The target is the bacterial TnpV protein, with the sequence: MNTQTTTATDIAYKAVGDYLLPMIGLPESSGPIGHFGRLRKAFLKEHRPLTFQTMLLNGTLDAHLTDLNRQATERKETLIRQMAAKEGISEELKAADPMAWVQRMNNLRAYAEEIILKELVYD

The starting binder is a 118-residue nanobody (VHH), with the sequence: EVQLQESGGGLVQAGGSLRLSCAASGSISSNSAVGWYRQAPGKQREVVAVINDPRNTQYVDSVKGRFTISRDNAKNTVYLQMNSLKPEDTAVYYCNVLNPSILKQKEWGKGTLVTVSS

The site is a helical surface of the target that includes Leu50, Thr51, Gln53, Thr54, Met55, Leu57, Asn58 and His64. Both chains are numbered sequentially, not by an antibody convention. Every structure and outcome below is computed, and none rests on a binding measurement.

The nanobody engages this surface with both framework and loops. In the framework, Tyr37 hydrogen-bonds to target Thr54, Arg45 and Trp108 rest against target Leu50, and Val47 meets target Gln53 and Leu57. In CDR2, Val50 lies against target Thr54 and Asn58, and Gln58 against target Leu57. In CDR3, Leu98 covers target Thr51 and Thr54, while Leu103 reaches target Met55 and His64. Each step makes one substitution in the template, the best design up to that point, and is compared with it.

Step 1 makes the CDR3 substitution Leu103→Ser, and predicted affinity decreases. Leucine supplies a nonpolar surface to the flexible side chain of target Met55 and the ring of target His64. The serine variant cannot be placed on the target with confidence, so its contacts are unknown, but a short, polar side chain probably leaves that patch uncovered. The starting design remains the template.

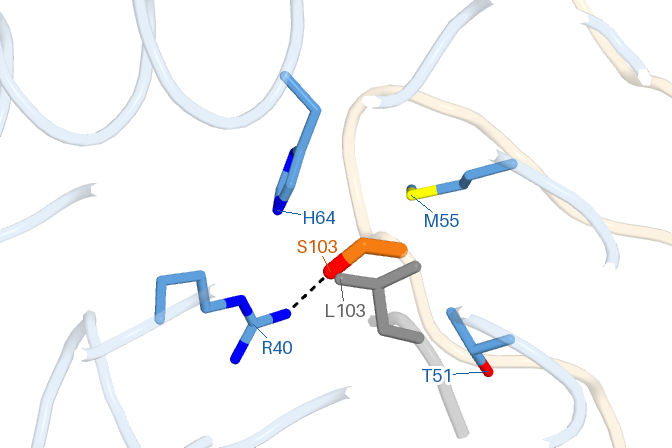
Leu103→Ser beside target Arg40, Thr51, Met55 and His64, with the old side chain in gray, the new one in orange and target residues in blue. Only one of the repeated predictions is pictured each time, with dashes for its possible hydrogen bonds; some don't hold up in repeat predictions, and the text doesn't count them.

Step 2, Leu98→Ile in CDR3, underperforms in silico and is not kept. The original leucine sits against target Thr51 and Thr54, whose methyl groups suit a hydrocarbon partner; the variant has no reliable binding geometry. Isoleucine is equally large and similarly nonpolar but branches closer to the backbone, which suggests that shape matters here.

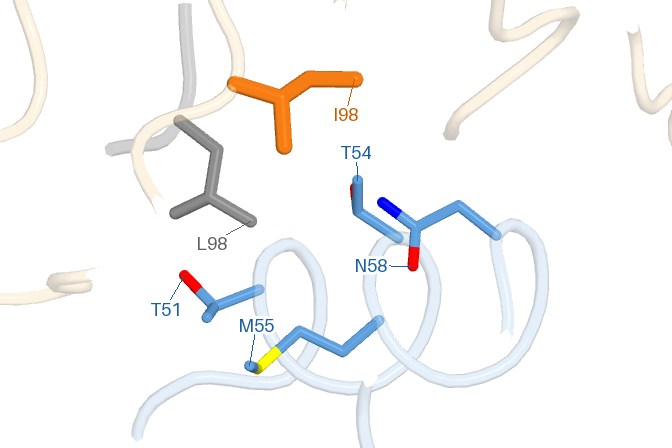
Leu98→Ile with target Thr51, Thr54, Met55 and Asn58.

In step 3, Leu103→Asn is predicted to be damaging and is discarded. Asparagine roughly preserves the branched outline of leucine but ends in a polar amide, and the modelled complex becomes uncertain. An amide is costly to remove from water, so it is likely a poor replacement against target Met55 and His64.

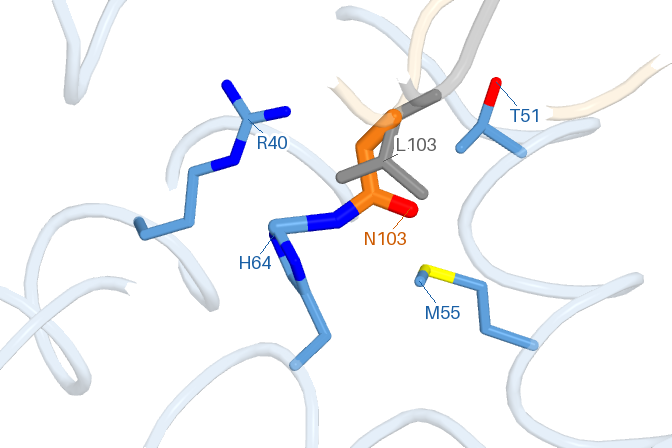
Leu103→Asn with target Arg40, Thr51, Met55 and His64.

Step 4 introduces Leu103→Ile, which is inferior by the score, so leucine stays. Again no dependable pose emerges. Polarity cannot account for this result, since isoleucine is also a hydrocarbon. Taken together, the variants so far imply that target Met55 and His64 favor both the nonpolar character and the particular shape of leucine.

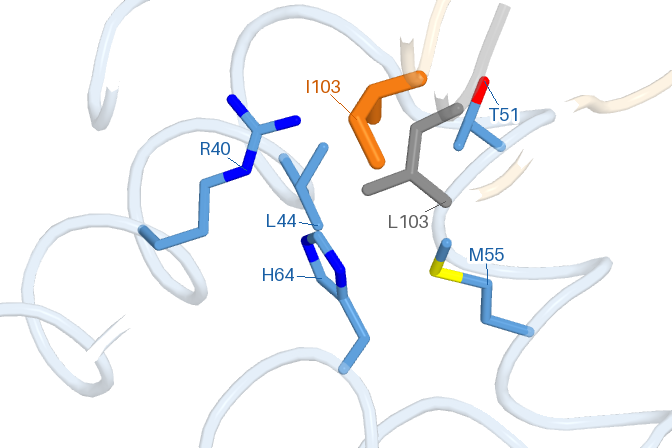
Leu103→Ile with target Arg40, Leu44, Thr51, Met55 and His64.

Step 5 tests Asn52→Phe in CDR2 and gives a large predicted loss. The template's asparagine only grazes target Asn58, and the variant's position on the target is unresolved. A bulky ring may crowd this polar edge or disturb the loop, although such a faint original contact does not explain the size of the effect. Asn52 is retained.

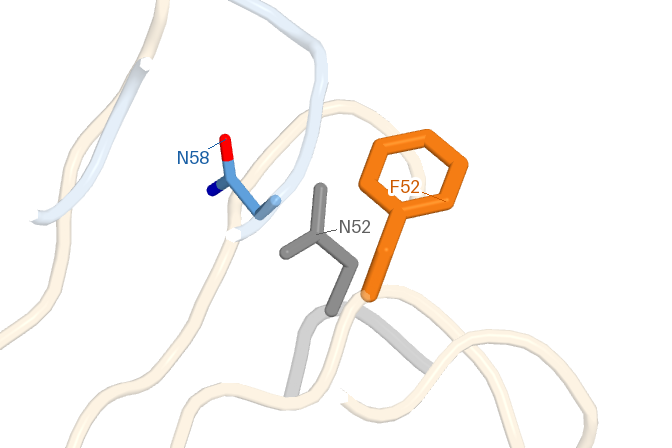
Asn52→Phe with target Asn58.

With Leu98→Lys in step 6, predicted affinity decreases sharply, and the template is unchanged. No credible arrangement of the complex replaces the one in which leucine covers target Thr51 and Thr54. Lysine alters the shape and also brings a positive charge to neutral threonines, which plausibly explains why it fares worse than isoleucine.

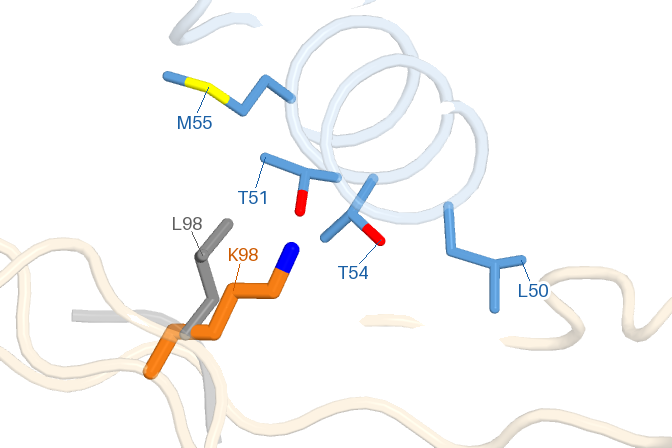
Leu98→Lys, with the variant laid onto the earlier design's pose, near target Leu50, Thr51, Thr54 and Met55.

Step 7, Gln58→Tyr in CDR2, is far inferior by the score and is dropped. The binder's glutamine lies along target Leu57, whereas the tyrosine variant is not docked with any certainty. An aromatic ring can be a good partner for leucine in general, but here it may be too broad or rigid for the space that glutamine occupies.

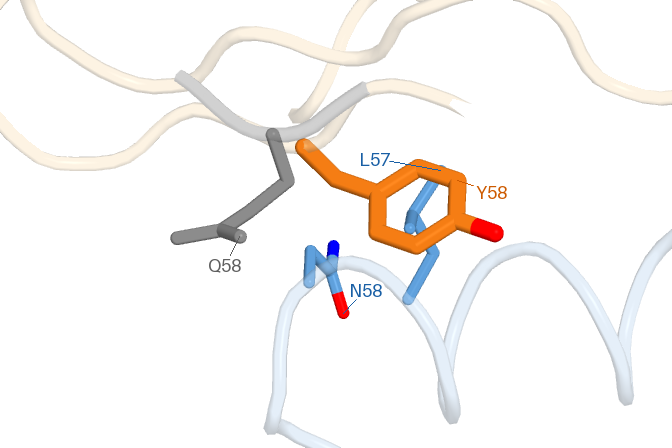
Gln58→Tyr, with the variant laid onto the earlier design's pose, near target Leu57 and Asn58.

Step 8 makes the substitution Leu103→Gln, which is predicted to be severely damaging. The leucine contacts with target Met55 and His64 give way to an ill-defined complex. Glutamine has enough reach but is polar and differently shaped, consistent with the view that length alone does not satisfy this patch. The starting design is still the template.

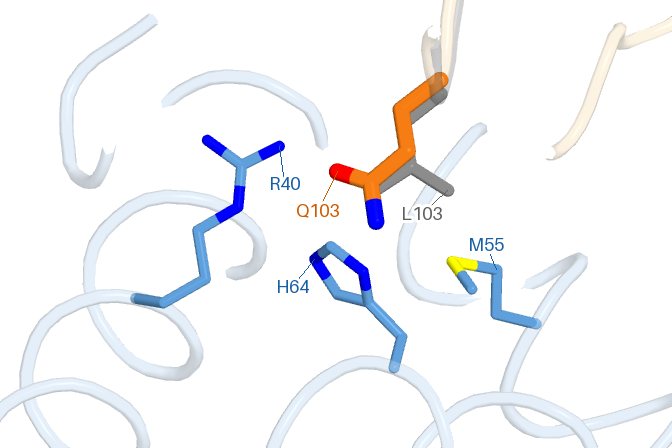
Leu103→Gln, with the variant laid onto the earlier design's pose, near target Arg40, Met55 and His64.

In step 9, Ala33→Val in CDR1 yields a predicted gain. Alanine brushes target Asn58, and valine extends this light contact to target Thr54. Other changes occur further away: the backbones of binder Val47 and Leu103 gain hydrogen bonds to target Gln53 and Thr51, respectively, and binder Val50 exchanges its contact with target Thr54 for one with Leu57. Because valine itself makes so little contact, the benefit may come from a modest addition of nonpolar bulk that seats the whole interface better. The Val33 design becomes the template.

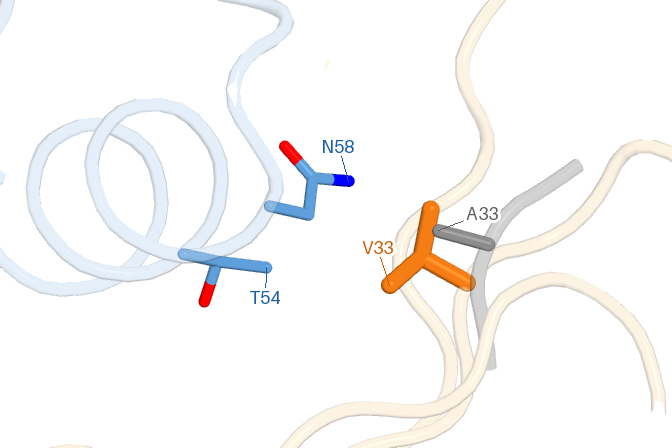
Ala33→Val with target Thr54 and Asn58.

Step 10, Val50→Ser in CDR2, underperforms by a wide margin in silico. The binder's valine is in contact with target Leu57 and Asn58, and serine replaces this packing with a hydrogen bond to target Asn58. Binder Gln58 also comes against target Asn58, while the backbone hydrogen bond from binder Val47 to target Gln53 disappears. The new polar interaction apparently cannot make up for the lost nonpolar cover and backbone bond, so Val50 is kept.

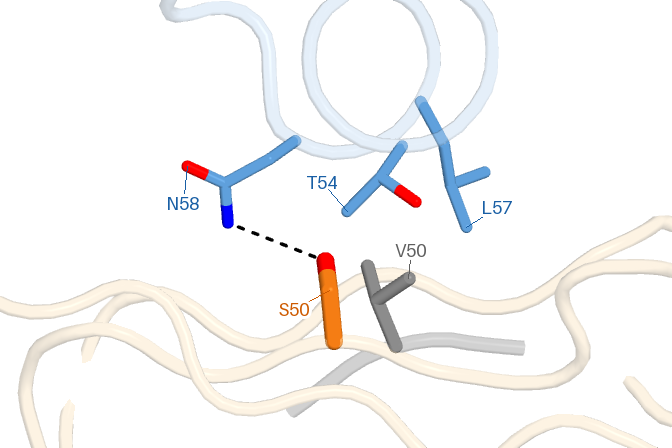
Val50→Ser with target Thr54, Leu57 and Asn58.

Step 11 introduces Gln58→Lys, and the result is a predicted loss. Lysine still lies against target Leu57, as its long aliphatic stem allows, but the backbone of binder Leu103 no longer hydrogen-bonds to target Thr51. The local contact does not explain the outcome; the added charge or a small change in seating may be responsible. Glutamine, neutral and flexible, is preferred to both lysine and tyrosine and remains in the template.

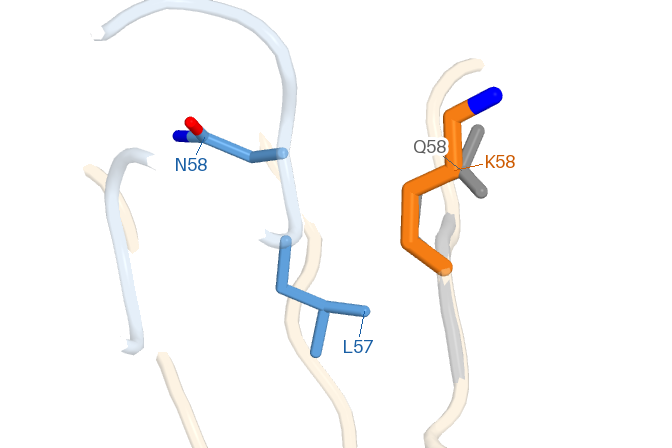
Gln58→Lys, with the old binder laid onto the new pose, near target Leu57 and Asn58.

For Leu98→Asp in step 12, predicted affinity falls steeply, and the substitution is rejected. The variant has no trustworthy pose to compare with the packing of leucine against target Thr51 and Thr54. Aspartate is shorter and negatively charged. Since lysine also gives a large loss, the likely problem is burying a charge of either sign where a fitted hydrocarbon is favored.

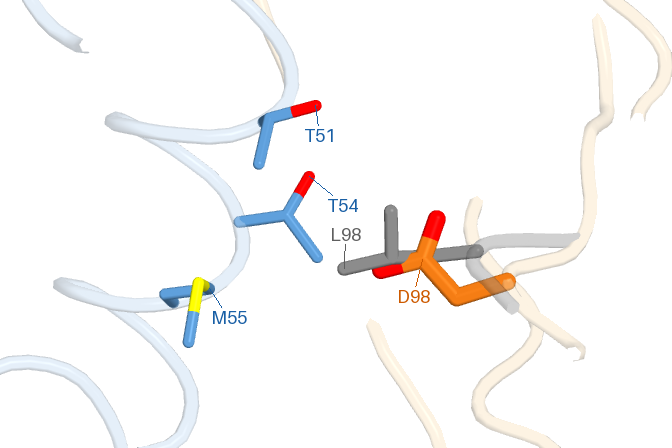
Leu98→Asp, with the variant laid onto the earlier design's pose, near target Thr51, Thr54 and Met55.

Step 13, Val33→Asp, is predicted to be highly damaging, so Val33 stays. Valine makes only glancing contact with target Thr54 and Asn58, yet with aspartate the binding mode becomes uncertain. The order of preference, valine over alanine and far over aspartate, suggests a partly sheltered position that suits a small nonpolar group and leaves a carboxylate poorly solvated.

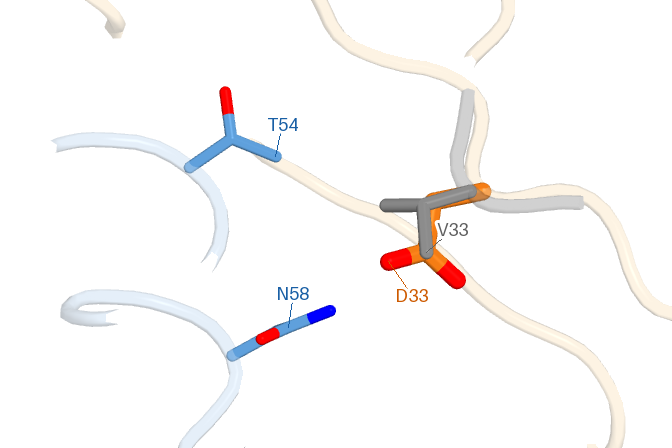
Val33→Asp, with the variant laid onto the earlier design's pose, near target Thr54 and Asn58.

In step 14, Tyr59→Phe in CDR2 is predicted to be tolerated, with essentially no change. Both rings merely skim target Leu57, so the tyrosine hydroxyl appears to contribute little to the interface. With no advantage to carry forward, the template keeps Tyr59.

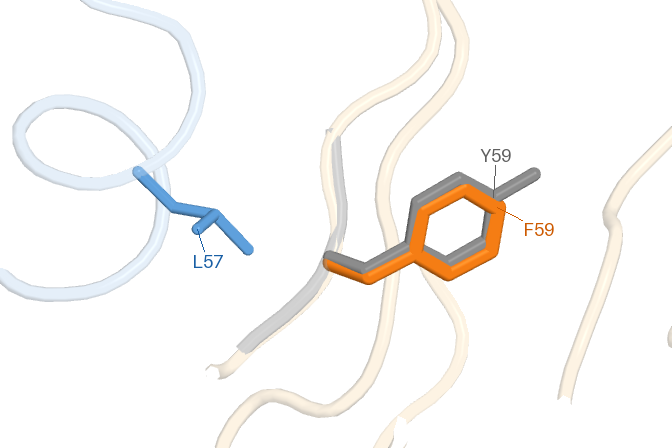
Tyr59→Phe, with the old binder laid onto the new pose, near target Leu57.

Step 15 applies Leu103→Gln to the Val33 template, and predicted affinity decreases. In the template, Leu103 sets its side chain against target Met55 and His64, and its backbone hydrogen-bonds to target Arg48 and Thr51. With glutamine the binder shifts, these interactions are lost, and only marginal contacts with target Arg40 and Thr51 are left at this position. The loss is smaller than in step 8 but supports the same inference, that leucine helps anchor CDR3. It is therefore retained.

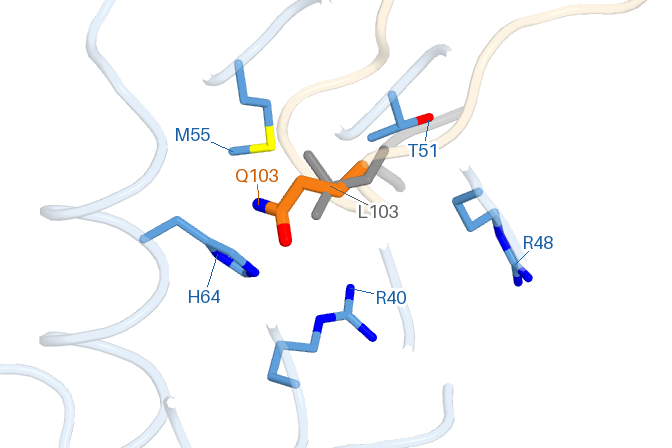
Leu103→Gln with target Arg40, Arg48, Thr51, Met55 and His64.

Step 16, Gln105→Phe in CDR3, outperforms the template in silico. Glutamine hydrogen-bonds to target Thr51, whereas phenylalanine lays its ring against target Leu50 and Thr51. The backbone hydrogen bond from binder Leu103 to target Thr51 is also lost. Covering more of the nonpolar surface of target Leu50, which binder Arg45 and Trp108 already contact, seems to outweigh the lost hydrogen bonds. Phe105 is carried forward.

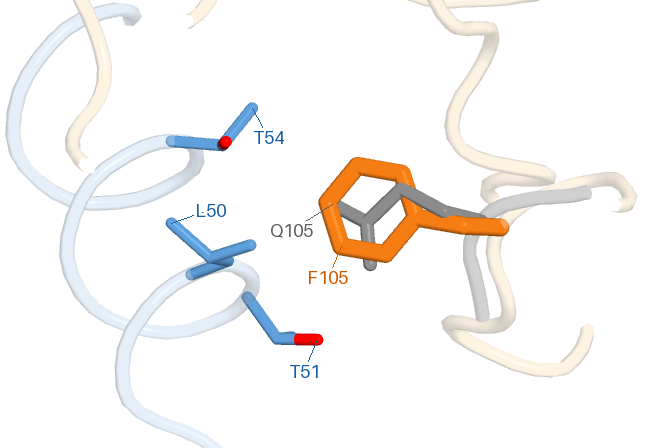
Gln105→Phe, with the old binder laid onto the new pose, near target Leu50, Thr51 and Thr54.

The best design overall combines Ala33→Val and Gln105→Phe. It is far superior to the starting design by the score, although its modelled interface is only moderately confident.

Its sequence is: EVQLQESGGGLVQAGGSLRLSCAASGSISSNSVVGWYRQAPGKQREVVAVINDPRNTQYVDSVKGRFTISRDNAKNTVYLQMNSLKPEDTAVYYCNVLNPSILKFKEWGKGTLVTVSS

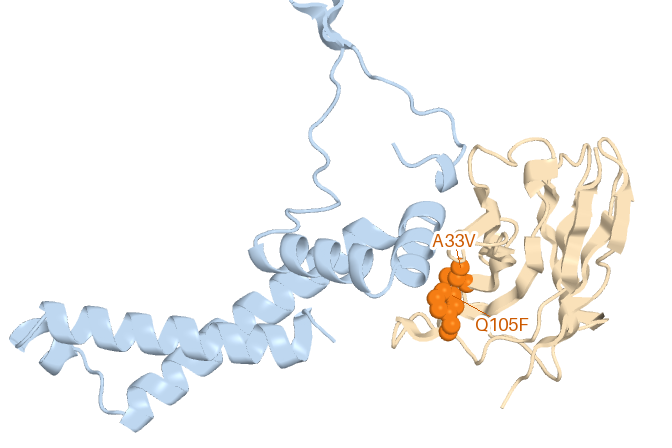
The whole final complex, with the target in pale blue, the binder in pale orange and the substituted side chains, Val33 and Phe105, as orange spheres.

For this target, the predictions favor well-fitted nonpolar side chains along the helical surface. In CDR3, that means leucine at binder position 98 against target Thr54, leucine at 103 against target Met55 and His64, and an aromatic ring at 105 over target Leu50 and Thr51. Near target Thr54, Leu57 and Asn58, they favor compact valines at binder positions 33 and 50 and a neutral glutamine at 58, while position 59 accepts tyrosine or phenylalanine. Framework residues Tyr37, Arg45, Val47 and Trp108 complete the interface, with hydrogen bonds from Tyr37 to target Thr54 and from the Val47 backbone to target Gln53, but none of them is varied here.

The predictions disfavor aspartate at binder position 33, lysine at 58, either charge at 98, polar replacements at 50 and 103, and large rings at 52 and 58. Even isoleucine is an inadequate stand-in for the leucines at 98 and 103. At both 50 and 105, they prefer a side chain that covers nonpolar target surface to one that offers a hydrogen bond.